Biochemist: The target is a DUF4952 domain-containing protein from Flavobacteriaceae.

Target sequence: MNSILKYILLSFTVLIFGFSNEFVNSKTELKCNLLEAYAKTHKELEFVKCEEVKNSQIIYRATYRVRGNKSKIVEDFLKENYGMGNLKWACCGWDNAGVYGQFEHPEFEKIDSYCSAVISMFASGEKIDKSKNTINLEHDRDKIEYFTVTVELIIT

Starting minibinder: QLDEESRFMFGGSGSFHEEMERRFARLLRRDPDGAARADEIRRRLNAGEEVTIEEYLEFRRLLAQ

Predicted starting complex, target first:
């Protein structure tokens, strides 16, 4: 009687542990500087930070920056290597207008079978004059100090 | 008021262009006078004019509805 109960408990424990392992394990095993670790980067892209994002779809967000006067080189690099769209102006800045870069890597399968990296590039044209308490837009792309590139690891 | 993290119109990756047009369409349905005001601020900004930070925050608030 006691031996049979031990087998039942052992089986139940293994099942629970198995589910937990599949569900929990993958976020901590990936490097967060996604371009450096899993793809190609560019010398003009400066890594700024990486964040673990606590929502159901985005896992990591790696943030990079590039000088405005080098933004065309990086735009072309992201288009050529990852299929990102041309940057377009709309009030009140530049972005990739819904055409994202993307890439996959075998290591992403540790998180989910449908996991990929999604690339955006953007900059605000906003110029703030604090002494006048005013704002206007910088329309000369080369004069915008930094563009931002984000790479988000997403479960799709 | 405005800080570096909140200066950008939308807070993530996305189609800035599509989101802007969706917000204008929604605002026009809900508040036509607000939509006209937001469009006036947008035209001034695109023309290279200065606006006050208060006017810019109004523009953002109107489009955030």
């Amino acid at each position: 009687m006691n031996s049979i109960l031990k087998y039942i408990l052992l089986s139940f424990t293994v099942l629970i542990f198995g589910f937990s392992n599949e569900f929990v394990n993958s976020k901590t095993e990936l490097k967060c500087n996604l371009l450096e670790a899993y793809a190609k980067t560019h010398k003009e892209l400066e890594f700024v930070k990486c964040e673990e994002v606590k929502n159901s779809q985005i896992i990591y967000r790696a943030t990079y920056r590039v000088r405005g006067n080098k933004s065309k080189i990086v735009e072309d690099f992201l288009k050529e290597n990852y299929g990102m769209g041309n940057l377009k102006w709309a009030c009140c800045g530049w972005d990739n207008a819904g055409v994202y870069g993307q890439f996959e890597h075998p290591e992403f399968e540790k998180i989910d079978s449908y996991c990929s990296a999604v690339i955006s590039m953007f900059a605000s044209g906003e110029k703030i004059d604090k002494s006048k308490n005013t704002i206007n837009l910088e329309h000369d792309r080369d004069k915008i100090e930094y563009f931002t590139v984000t790479v988000e690891l997403i479960i799709t | 008021q405005l800080d570096e993290e909140s200066r950008f119109m939308f807070g993530g990756s996305g189609s800035f262009h599509e989101e802007m047009e969706r917000r204008f369409a929604r605002l026009l349905r809900r508040d036509p006078d607000g939509a006209a005001r937001a469009d006036e601020i947008r035209r001034r900004l695109n023309a290279g004019e200065e606006v006050t930070i208060e006017e810019y925050l109004e523009f953002r608030r109107l489009l955030a509805q």

Structural biologist: Every structure here, and every gain, loss or lack of change, is a computational estimate rather than a measurement.

Biochemist: What does leucine in place of the binder's Phe10 do?

Structural biologist: It is predicted to leave binding about the same. The loop phenylalanine only grazes the target's Asp95, while leucine rests against its Ser124, apparently an even trade.

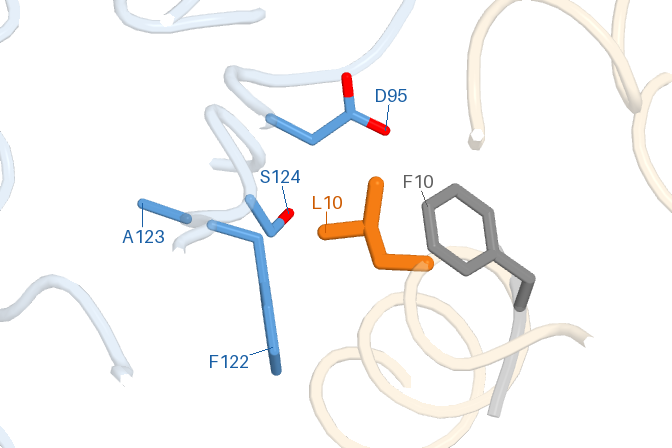
Leucine in place of Phe10, with the old side chain gray, the new one orange and target residues, including Asp95 and Ser124, blue. In every panel, a dashed line is a polar contact in that particular model; only those that persist from model to model count as bonds in the text.

Biochemist: And valine in place of Glu18, with methionine in place of Arg42?

Structural biologist: That variant is more likely to bind, by the model, and becomes the best design so far. Position 18, in the first helix, has no steady target contact either way. In the second helix, methionine packs on the target's Cys91 as arginine did, while the binder's Leu45 leaves that cysteine. An uncharged chain may suit this nonpolar spot, but either mutation could be responsible.

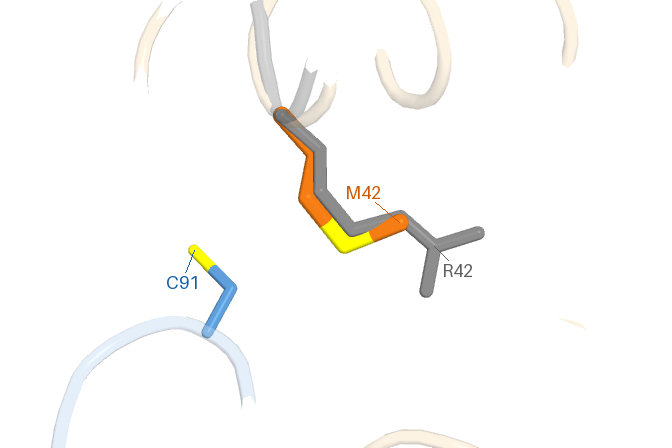
Methionine in place of Arg42, with target Cys91.

Biochemist: Building on that, what about valine in place of Phe8 and phenylalanine in place of Leu45?

Structural biologist: The pair is predicted to diminish binding sharply. Valine loses the loop's packing on the target's Phe122. Leu45 touches the target's Leu137, and phenylalanine adds Cys91, Cys92, Ile135 and Asn136, but the binder's Phe59 loses Cys91. The missing ring at 8 or crowding at 45 could explain it.

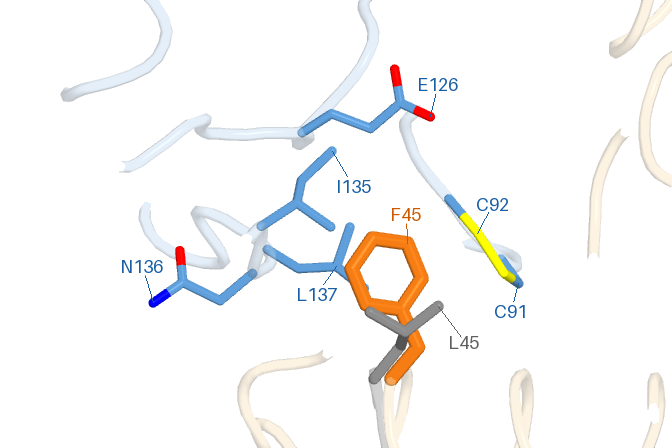
Phenylalanine in place of Leu45, with target Cys91, Cys92, Ile135, Asn136 and Leu137.

Biochemist: Tyrosine in place of His17, with glutamine in place of Thr52?

Structural biologist: Together they are computed to be neutral. His17, in the first helix, hydrogen bonds to the target's Asp95 and its backbone from Lys88 to Ala90. Tyrosine retains just a backbone bond to Asp95 and packing on Ala90 and Ala97. Loop position 52 only brushes the target either way.

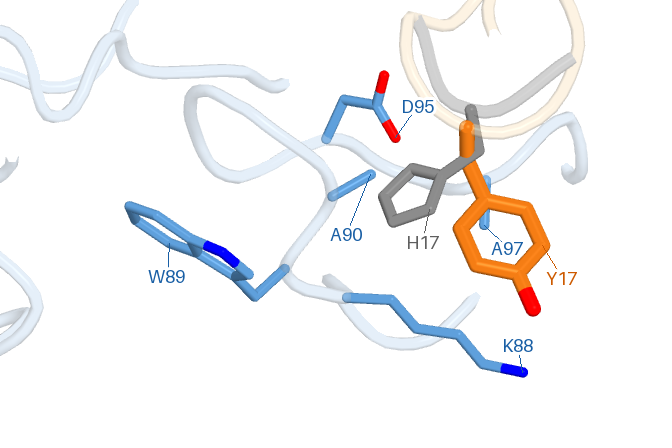
Tyrosine in place of His17, with target Lys88, Trp89, Ala90, Asp95 and Ala97.

Biochemist: What about leucine in place of His17, alone?

Structural biologist: It is about as likely to bind, by the model. Leucine keeps only packing on the target's Ala90, so histidine's hydrogen bonds seem to bring little net benefit, perhaps because they replace bonds to water.

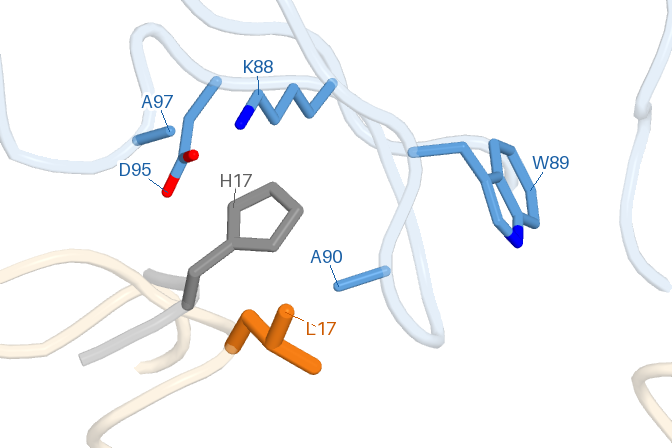
Leucine in place of His17, with target Ala90 and Asp95.

Biochemist: Lysine in place of Ser13, plus threonine in place of Ile53?

Structural biologist: Predicted binding hardly moves. Serine skims the target, whereas lysine forms a salt bridge with its Glu152 but sits near the binder's own positive Arg61. In the third helix, threonine keeps the backbone pairing with the target's Asn133 and adds hydrogen bonds there, but loses packing on Thr134. Gains and costs may cancel.

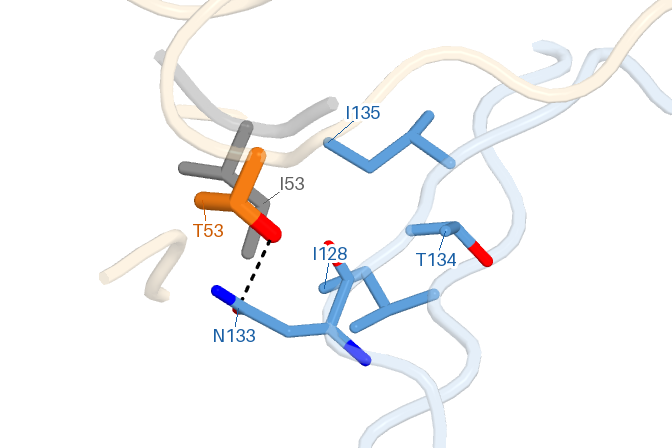
Threonine in place of Ile53, with target Asn133 and Thr134.

Biochemist: How does tyrosine in place of Arg7 fare?

Structural biologist: It is computed to be neutral. Both loop side chains lie against the target's Ser124, which suggests that this contact needs no positive charge.

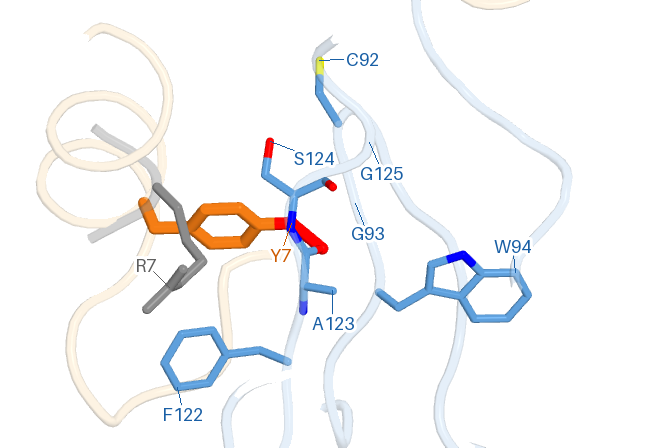
Tyrosine in place of Arg7, with target Ser124 and its neighbors.

Biochemist: Methionine in place of Leu2, and leucine in place of Ser6?

Structural biologist: The model finds binding about equally likely. Methionine gives up leucine's packing on the target's Ile128, and the new leucine grazes Glu126, where serine had no steady contact. This end of the binder seems loosely anchored.

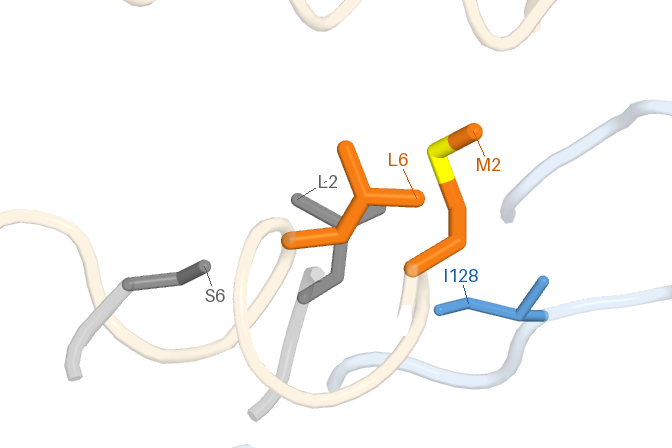
Methionine in place of Leu2 and leucine in place of Ser6, with target Ile128 and the old binder laid onto the new pose.

Biochemist: Serine in place of Phe16, with leucine in place of Glu50?

Structural biologist: These are predicted to make little difference. Serine sheds the ring's packing on the target's Ala90, Cys91, Cys92 and Asp95, but keeps the backbone bond to Asp95. Leucine still packs on the target's Thr134 and Asn136, losing a salt bridge to Lys132 but also a repulsion from Asp129, which may balance out.

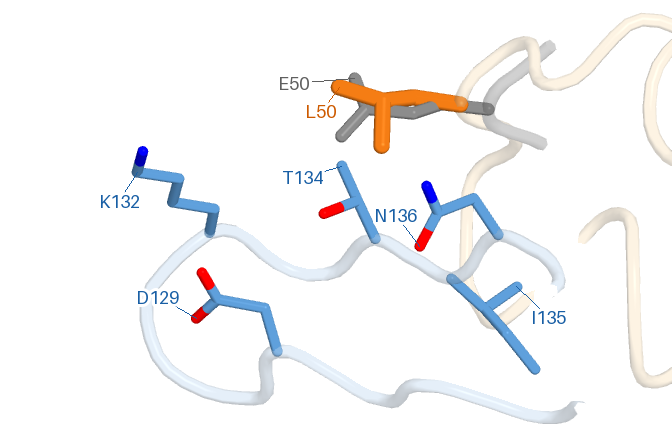
Leucine in place of Glu50, with target Asp129, Lys132, Thr134 and Asn136.

Biochemist: And phenylalanine in place of His17?

Structural biologist: The computed effect is neutral. The ring packs on the target's Ala90 and Asp95, and the backbone bond to Asp95 survives. Histidine's side-chain bonds again look dispensable.

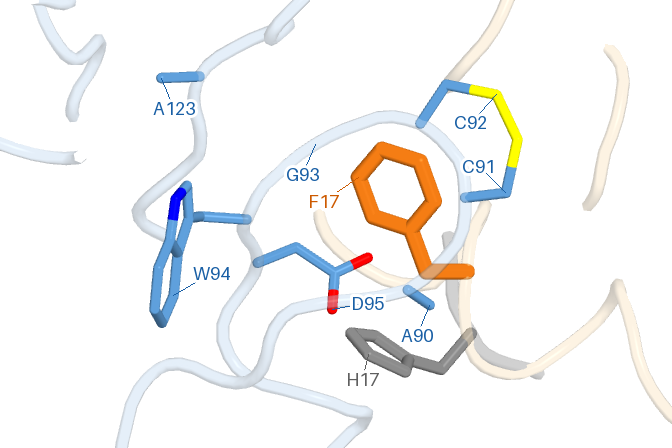
Phenylalanine in place of His17, with target Ala90 and Asp95.

Biochemist: Proline in place of Arg7, with threonine in place of Ser13?

Structural biologist: This variant is neither more nor less likely to bind, by the model. Proline drops the contact with the target's Ser124, and threonine, much like serine, only brushes Tyr100, Ser120 and now Phe122. Neither original side chain appears essential.

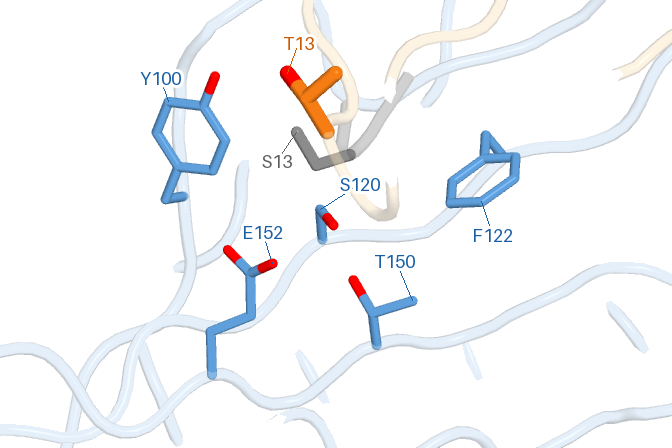
Threonine in place of Ser13, with target Tyr100, Ser120 and Phe122.

Biochemist: Aspartate in place of Ser6?

Structural biologist: No real change in binding is predicted. Neither residue touches the target steadily, so the new charge probably stays in water.

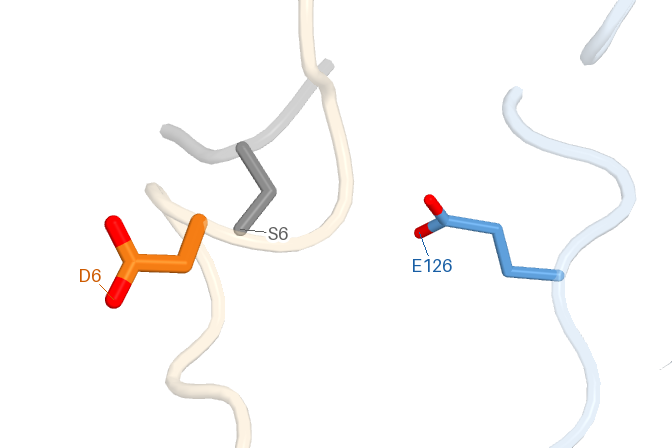
Aspartate in place of Ser6, with target Glu126.

Biochemist: What of isoleucine in place of Leu2, glutamine in place of Met42 and alanine in place of Gly48?

Structural biologist: The combination is computed to be unfavorable. Isoleucine still packs on the target's Ile128, glutamine still meets Cys91, and alanine, like glycine, hardly reaches the target, so the contacts explain little. A polar amide beside the cysteine, or a loop deprived of its flexible glycine, might be the cost.

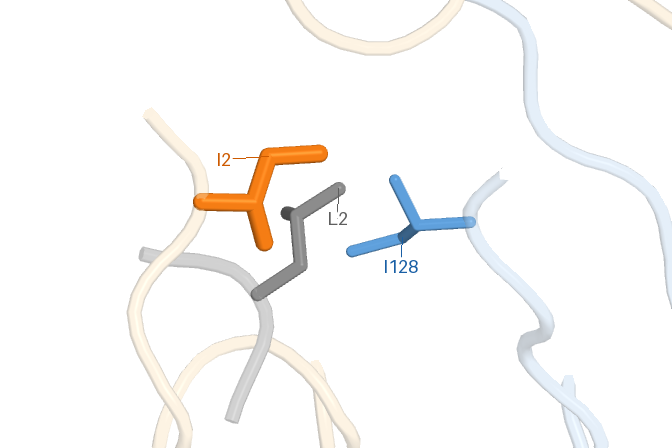
Isoleucine in place of Leu2, with target Ile128 and the old binder laid onto the new pose.

Biochemist: Phenylalanine in place of His17, now with methionine in place of Leu45 and isoleucine in place of Val51?

Structural biologist: That is less likely to bind, by the model. Phenylalanine keeps histidine's packing without its side-chain bonds, methionine stays on the target's Leu137, and isoleucine adds packing to the backbone pairing with Ile135. Since phenylalanine alone is neutral, suspicion falls on the other mutations or the combination, though the contacts show no clear cause.

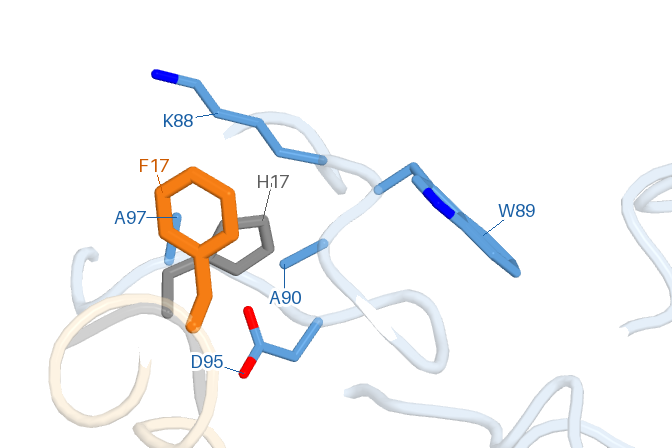
Phenylalanine in place of His17, with target Lys88, Trp89, Ala90, Asp95 and Ala97.

Biochemist: Threonine in place of His17?

Structural biologist: It is predicted to boost binding, and this becomes the best design so far. Threonine packs on the target's Trp89, Ala90 and Asp95, and bonds to Asp95 through both backbone and side chain. The binder's Gly14 and Ser15 gain backbone bonds to the target's Asn96 and Asp95, and its Val18 reaches Ala97. A small hydroxyl-bearing residue may let this segment settle closer than leucine or the rings allow.

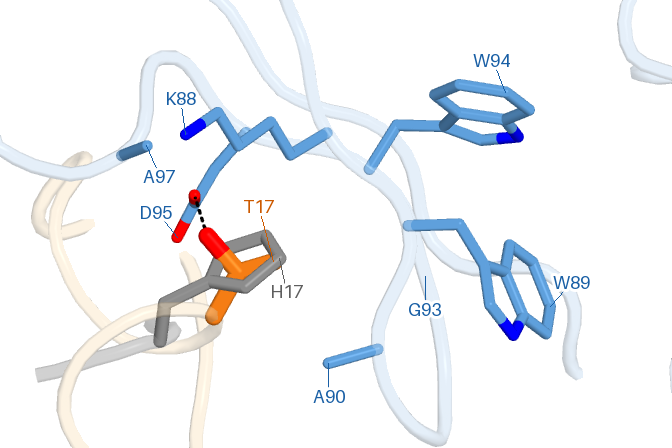
Threonine in place of His17, with target Trp89, Ala90, Asp95 and Ala97.

Biochemist: From there, proline in place of both Glu4 and Arg7, and methionine in place of Phe59?

Structural biologist: The set is computed to be favorable and is carried forward. Position 4 still makes no steady contact. Pro7 packs on the target's Ile135, where arginine lay on Glu126, and the binder's Phe8 gains the target's Glu126, Lys127 and Ile128. Met59 only grazes the target's Cys91, which phenylalanine packed against. The prolines may stiffen the loop usefully, but no mutation is isolated, and Pro7 appeared earlier in a neutral pair.

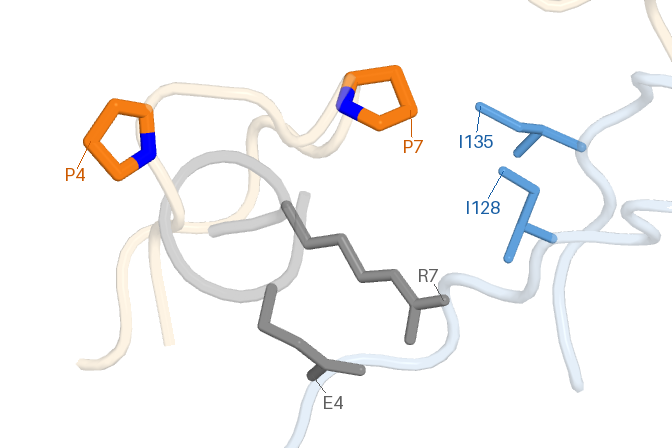
Proline in place of Arg7 and Glu4, with target Ile128 and Ile135 and the old binder laid onto the new pose.

Biochemist: What about histidine in place of Thr17 and arginine in place of Met42?

Structural biologist: These reversions make the design far less likely to bind, by the model. Histidine regains its bonds to the target's backbone and arginine still meets Cys91, but the binder's Pro7 loses the target's Ile135, and its Phe8 loses Lys127 and Ile128. Richer local contacts may come at the loop's expense.

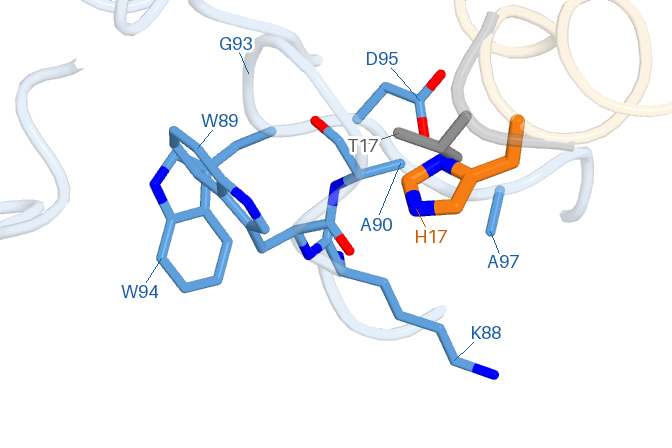
Histidine in place of Thr17, with target Lys88, Trp89, Ala90, Asp95 and Ala97.

Biochemist: Histidine in place of Phe10, phenylalanine in place of Gly14 and alanine in place of Leu45?

Structural biologist: They are predicted to diminish binding greatly, and the pose shifts. Phe10 by now packs on the target's Gly93 and Phe122 through Ser124, whereas histidine just grazes Phe122. Gly14's backbone bonds to the target's Asn96, Ala97 and Gly98 give way to a bond to Tyr100, perhaps for lack of room. Alanine keeps the target's Leu137 but loses Asn136 and His139. Any of these could contribute.

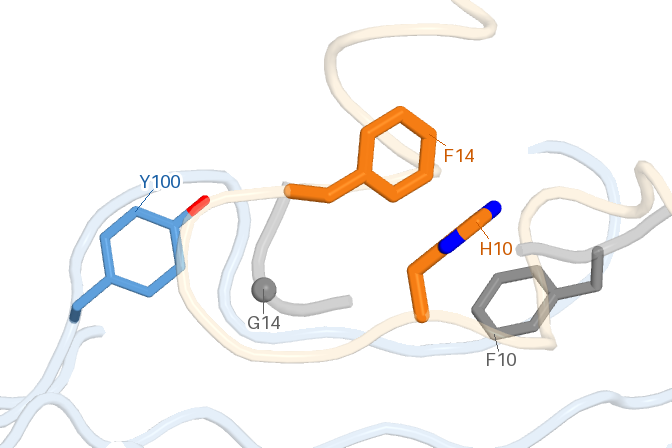
Histidine in place of Phe10 and phenylalanine in place of Gly14, with target Tyr100 and the old binder laid onto the new pose.

Biochemist: Which design comes out best overall?

Structural biologist: The one with Pro4, Pro7, Thr17, Val18, Met42 and Met59. It is far more likely to bind than the start, by the model, and its interface is predicted with confidence.

Final sequence: QLDPESPFMFGGSGSFTVEMERRFARLLRRDPDGAARADEIMRRLNAGEEVTIEEYLEMRRLLAQ

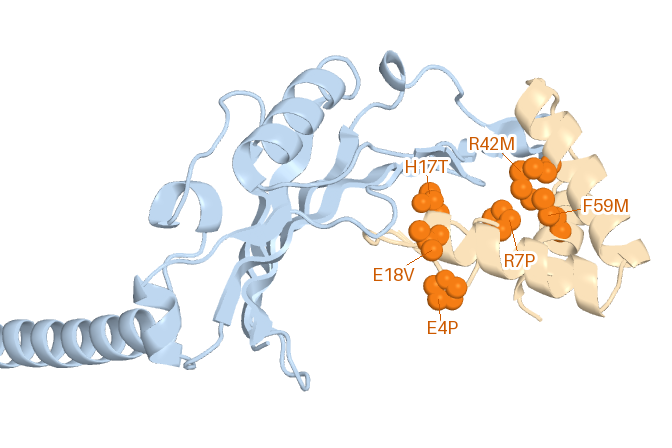
The whole final complex, with the target pale blue, the binder pale orange and side chains that differ from the start as orange spheres.

Biochemist: So what does this target want from a binder?

Structural biologist: The predictions favor a small hydrogen-bonding residue at binder position 17, threonine being the best tried, beside the target's Asp95, with Gly14 bonding to the backbone nearby. With less certainty, since these positions mostly changed in groups, they favor aromatic rings at 8 and 10 along the target's Phe122 to Ile128 stretch, proline at 7 against Ile135, methionine at 42 on Cys91, and leucine at 45 on Leu137. The binder's Val51 and Ile53 pair through their backbones with the target's Ile135 and Asn133, and its Tyr56, never varied, hydrogen bonds to Glu126.

Binder positions 6 and 13 appear tolerant. The predictions argue for avoiding bulk at 14, polar residues at 42, loss of the ring at 8 and replacement of Leu45, and against assuming that extra contacts alone make a better design.